The target was the molybdopterin synthase sulfur carrier subunit from Bacteroidota: MQIKLKYFGEIAELIGSTEEVIKVDEGYYSNHLCNLLEKKHRGINSINYRIAINQAISNDTVVLNEADEVAFLPSFAGG

The starting design was a 69-residue minibinder: HLTPAEKAEQRRLFPILRELLRIVMKQERGGEPPTDEEVEAEFQKSKRFFKRHPGRLPTFVRILTNMAQ

A model of the two together, with the target as the first chain:
């Protein structure tokens, strides 16, 4: 299935792009997606970030669906 | 270089973004309100990003609006 990724702030600067489309297995979870990106782009794991799925903040691990939009945002809590 | 439409959109959304940052920063700090200087610093950081990526601003504002609710 295809997932649309949107990157904001430091994450976009580190990756060098503001968006990406990736293919993942059916039944993929949001935490698997975060792990995938941290492996693909060294340095992301040092950035405090939040994710939003279809423009709603996700605080819990959830299953992703075809064509979901996952946004990666800087955390505003500080350090 | 911003188009006239992008300039108009930013004029409308940047004041909204500034206030959303204040609300969200307070929430993410466990209720401790940020200072005006802290809000301005985060706002200028966001403004620099969205001047480079103007089409992304409406989505970001919508996400923060959902966070603030």

The site centered on the target's hydrophobic strand residues Phe8, Ala52 and Leu73, with Ile57 and Phe76 in loops and the charged Lys6, Glu13, Glu19 and Arg50 nearby. The binder's first helix met target Phe76, its second covered Phe8, and its third lay across the strands. All effects on binding were estimated from structural models, and none was tested by experiment. Mutated positions below always belong to the binder.

The first step, tyrosine in place of Glu28 and leucine in place of Phe60, was predicted to be deleterious. Tyrosine gave up a salt bridge to target Arg50 and a hydrogen bond to Ser75, while the smaller leucine no longer reached target Leu73. Either change could have been responsible.

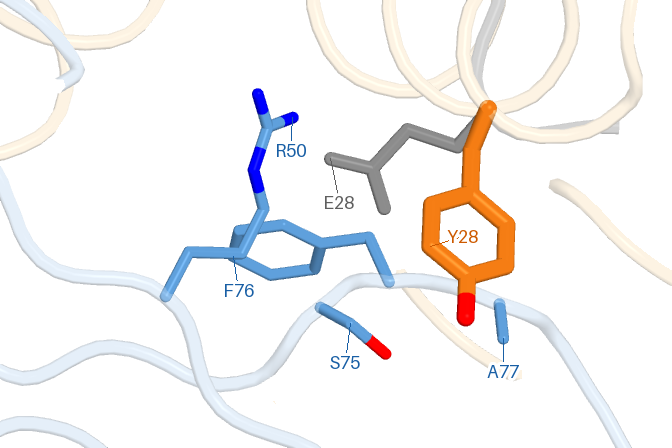
Tyrosine in place of Glu28 beside target Arg50, Ser75 and Phe76, with the old side chain gray, the new one orange and target residues blue. The close-ups each come from a single predicted structure, whose polar contacts are dashed; the text follows the consensus of the predictions, so the two can differ.

Phenylalanine in place of Met25 was expected to hurt. Both side chains only grazed target Phe76, so the contacts offered no explanation.

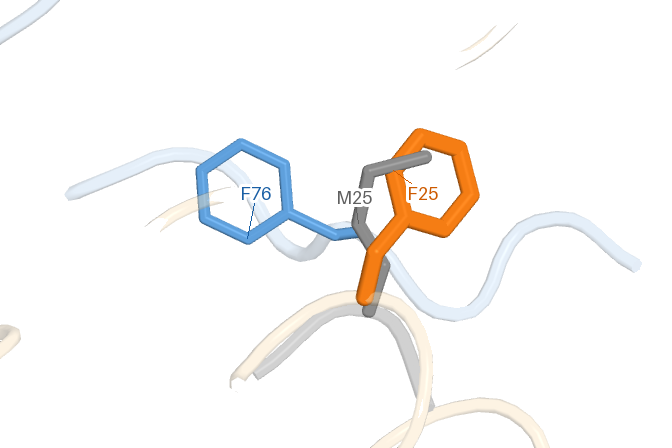
Phenylalanine in place of Met25, near target Phe76.

With leucine in place of both Glu42 and Phe60, the prediction was strongly deleterious. The variant could not be placed reliably on the target. Glu42 had only brushed target Phe76, whereas Phe60 had spanned Phe8, Leu73 and Phe76, making the lost ring a plausible but unproven cause.

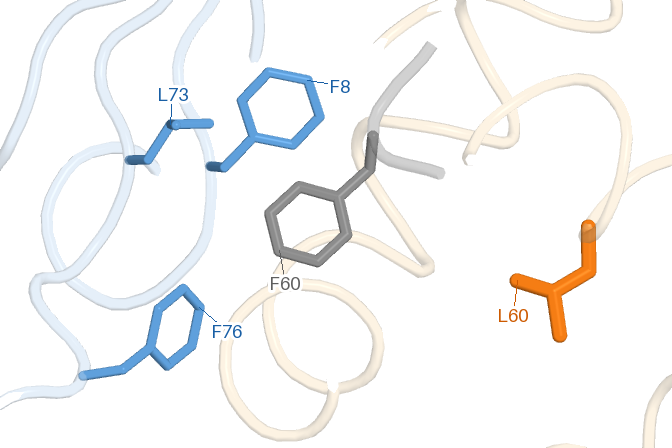
Leucine in place of Phe60, overlaid on the earlier pose with target Phe8, Leu73 and Phe76.

Alanine in place of Glu28, with isoleucine in place of Met67, was predicted to be neutral, and the starting design remained the running best. Alanine lost the polar bonds but still touched target Phe76 and Ala77, and isoleucine stayed against target Ile57. Binder Met25 and Phe60 gained contacts with target Phe76 and Pro74, respectively. The salt bridge thus seemed dispensable, or at least replaceable by packing.

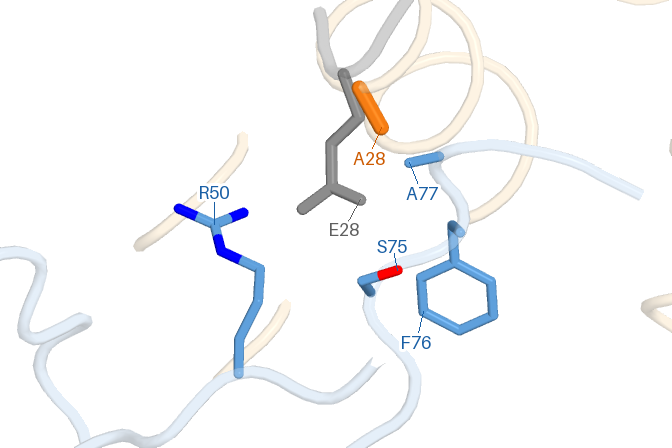
Alanine in place of Glu28, with target Arg50, Ser75, Phe76 and Ala77.

Asparagine in place of Phe49 was expected to hurt badly. The ring had covered target Phe8, Gly9, Ala12 and Thr18, whereas the small amide merely skimmed Gly9 and Glu13. Glycine and alanine leave room for a bulky neighbor, and this single mutation suggested that filling that room mattered.

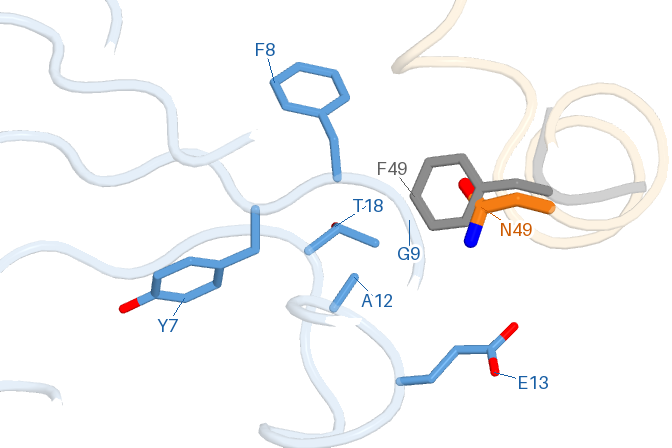
Asparagine in place of Phe49, with target Phe8, Gly9, Ala12 and Thr18.

Next came isoleucine in place of Phe49 and serine in place of Met67, a pair predicted to be deleterious. Neither held a lasting contact, so the packing these positions had supplied around target Phe8 and Ile57 disappeared. The binder also shifted, separating its Val24 from target Phe76 and its Ile63 from target Leu73.

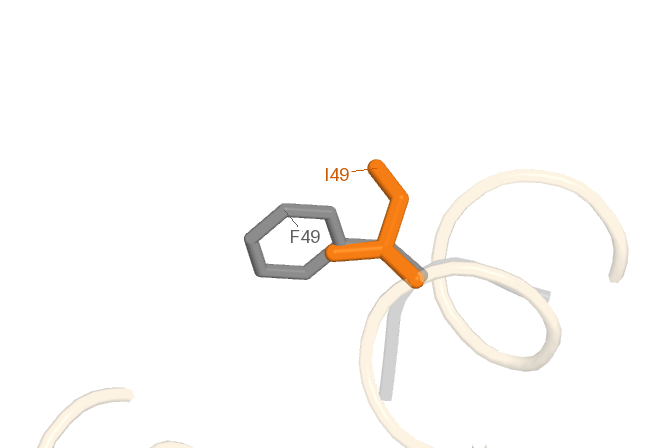
Isoleucine in place of Phe49, with the old binder overlaid on the new pose.

Phenylalanine in place of Val24, serine in place of Glu28 and tyrosine in place of Phe50 were together expected to hurt severely. Phe24 reached target Arg50 and Ser75 as well as Phe76. Serine lost the salt bridge but hydrogen-bonded to the target's Ser75 backbone, and tyrosine stayed on target Phe8. These contacts did not account for so large a penalty.

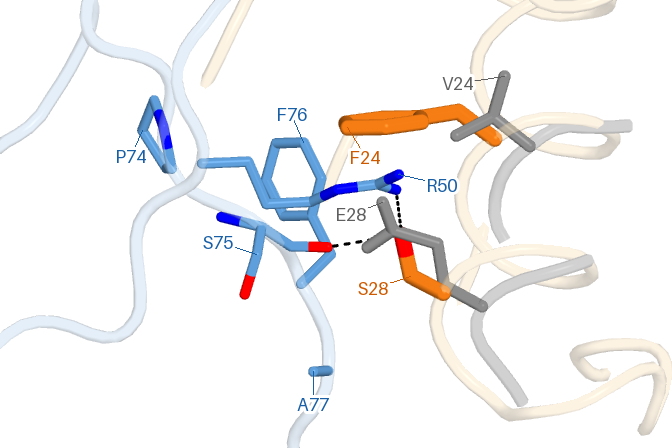
Serine in place of Glu28 and phenylalanine in place of Val24, near target Arg50, Ser75 and Phe76.

Arginine in place of the binder's Glu19, with glutamine in place of Arg62, was predicted to be beneficial, and both entered the running best. Position 19 had no persistent target contact in either form, and position 62 rested on target Gln55 throughout. Redistributed charge might have helped, but the contacts revealed no cause.

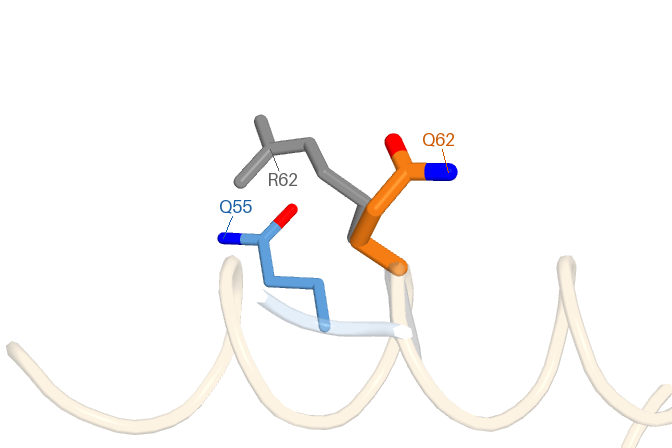
Glutamine in place of Arg62, beside target Gln55.

The following step put proline in place of Glu28, methionine in place of Phe60 and tyrosine in place of Gln62, and was predicted to be highly deleterious. Methionine still met target Phe8 and Leu73, and tyrosine met Gln55, but position 28 lost its hold on the target. Proline lacks a backbone amide hydrogen and may have disturbed the first helix, though it was not tried alone.

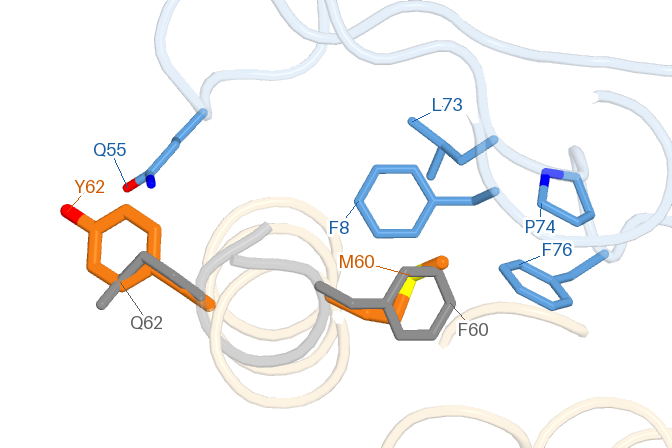
Methionine in place of Phe60 and tyrosine in place of Gln62, with target Phe8, Gln55, Leu73 and Phe76.

Glutamine in place of Arg56 was expected to help and was carried forward. Arginine had formed a salt bridge with target Glu19 but also sat near the positive target Lys6. Neutral glutamine gave up both interactions and kept the packing on target Thr18, while binder Phe60 regained contact with target Phe76. Relief of repulsion may have outweighed the lost bridge.

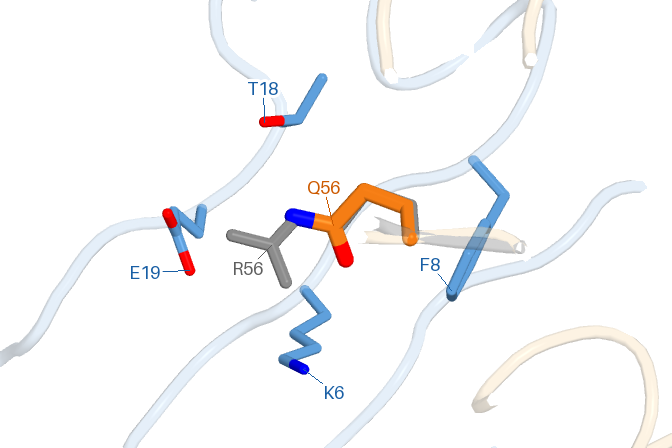
Glutamine in place of Arg56, with target Lys6, Phe8, Thr18 and Glu19.

For lysine in place of Phe50, tyrosine in place of His53 and lysine in place of Thr59, the prediction was sharply deleterious. No dependable pose emerged. Phe50 and Thr59 had both lain against target Phe8, and His53 against Thr18, so one possible cause was the cost of burying charges beside a hydrophobic ring.

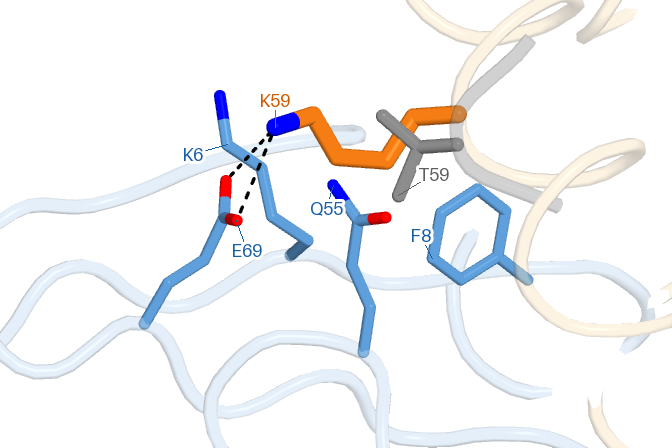
Lysine in place of Thr59, with target Lys6, Phe8, Gln55 and Glu69.

Isoleucine in place of both Val24 and Glu28 was expected to hurt. Both new side chains touched target Phe76, but the bonds to target Arg50 and Ser75 vanished, and binder positions 28 and 29 left Ala77. Because the alanine variant had tolerated losing those bonds, the fit of the branched side chains was perhaps the problem.

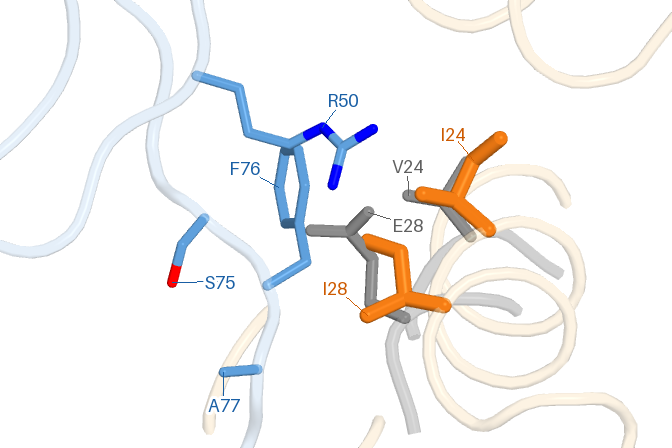
Isoleucine in place of Val24 and Glu28, near target Arg50, Phe76 and Ala77.

Phenylalanine in place of Glu28, arginine in place of His53 and tryptophan in place of Met67 were predicted to be very deleterious. Larger side chains replaced the partners of target Arg50, Thr18 and Ile57 at once. Crowding was conceivable, but the modeled complex was too uncertain to show it.

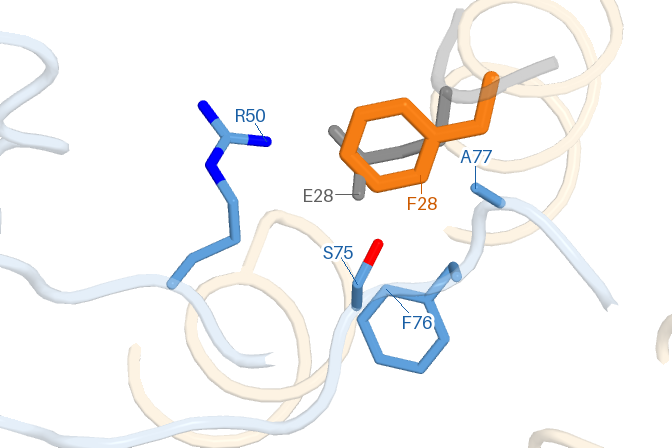
Phenylalanine in place of Glu28, overlaid on the earlier pose with target Arg50, Ser75 and Phe76.

Leucine in place of Ile63 was expected to hurt greatly. Isoleucine had fitted against target Ala52, Gln55 and Leu73, whereas leucine kept Gln55 and traded the others for Phe8. The two are isomers of similar hydrophobicity, so this patch appeared to be sensitive to where the side chain branched.

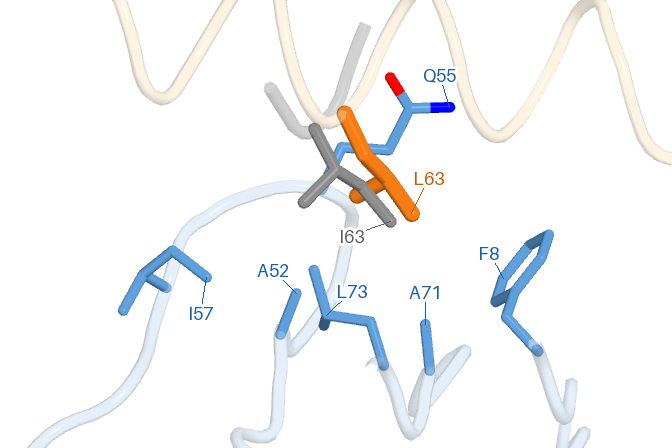
Leucine in place of Ile63, with target Phe8, Ala52, Gln55 and Leu73.

Valine in place of Pro15, with histidine in place of Phe50, was predicted to be strongly deleterious. The binder's placement became unreliable. Pro15 had made no lasting target contact, so suspicion fell on the more polar ring facing target Phe8, although an effect of valine on the fold remained possible.

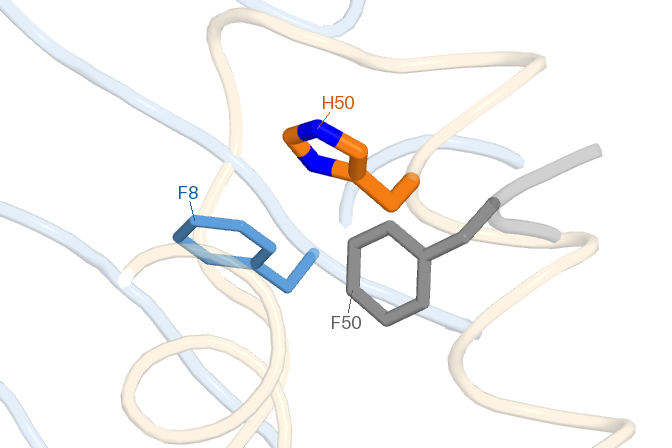
Histidine in place of Phe50, overlaid on the earlier pose with target Phe8.

Phenylalanine in place of Leu21, lysine in place of Glu28 and methionine in place of Gln56 were expected to help, and all joined the running best. Where glutamine had touched only target Thr18, flexible, uncharged methionine lay against Lys6, Phe8, Thr18 and Glu19. Position 21 stayed on target Phe76. Lys28 reached target Gly79 but brought positive charge near Arg50, and binder Arg29 left target Ala77. Methionine's broader packing was a plausible source of the gain, but no variant isolated it.

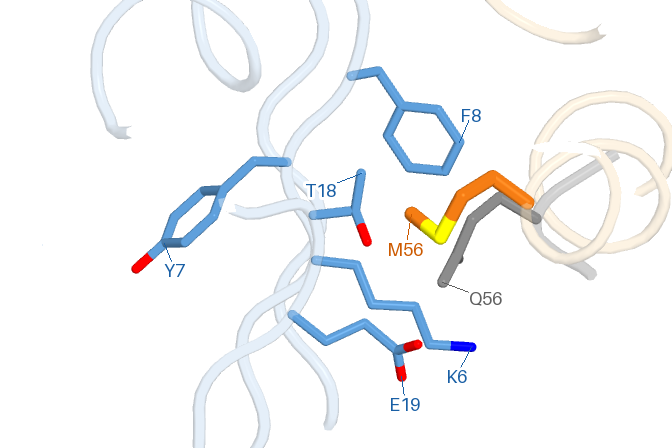
Methionine in place of Gln56, with target Lys6, Phe8, Thr18 and Glu19.

Asparagine in place of Phe49, now with valine in place of Phe60, was expected to hurt badly. Asparagine again only skimmed target Gly9, valine kept Phe8 but fell short of Leu73, and binder Met56 lost target Glu19. This agreed with the earlier result for asparagine alone.

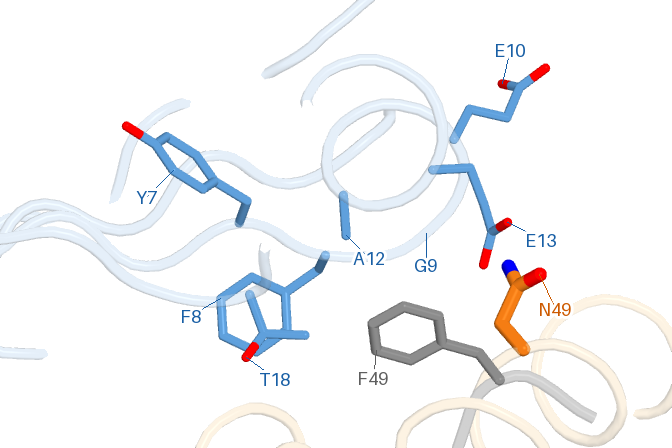
Asparagine in place of Phe49, near target Phe8, Gly9 and Ala12.

The overall best design, predicted to be far better than the start, carried the new residues Arg19, Phe21, Lys28, Met56 and Gln62: HLTPAEKAEQRRLFPILRRLFRIVMKQKRGGEPPTDEEVEAEFQKSKRFFKRHPGMLPTFVQILTNMAQ

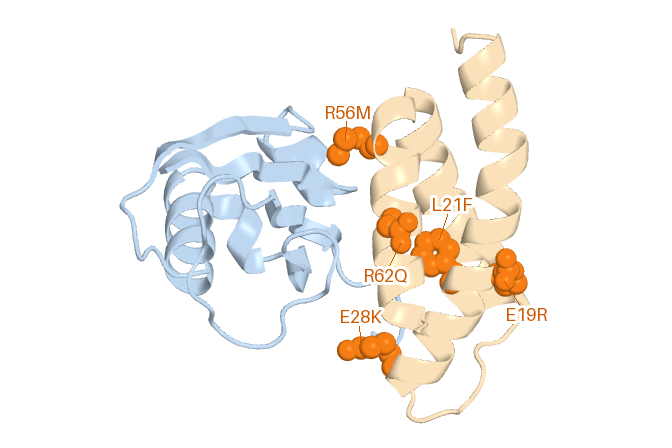
The final complex, with the target pale blue, the binder pale orange and side chains that differ from the start as orange spheres.

For this target, the predictions favored a binder with phenylalanines at 49, 50 and 60 around target Phe8, and isoleucine at 63 against target Ala52 and Leu73. The evidence was cleanest for 49 and 63, each mutated alone. Binder position 56 did best uncharged, near the target's Lys6 and Glu19. Hydrophobic residues at 21 and 24 covered target Phe76, and one at 67 met Ile57. Binder Arg52 and Asn66, never varied, added polar links to target Glu13 and the Gln55 backbone, while the salt bridge from position 28 appeared optional. The predictions disfavored a small polar residue at 49, leucine at 63, and combinations that shrank the central rings, put charge against target Phe8 or introduced proline at 28.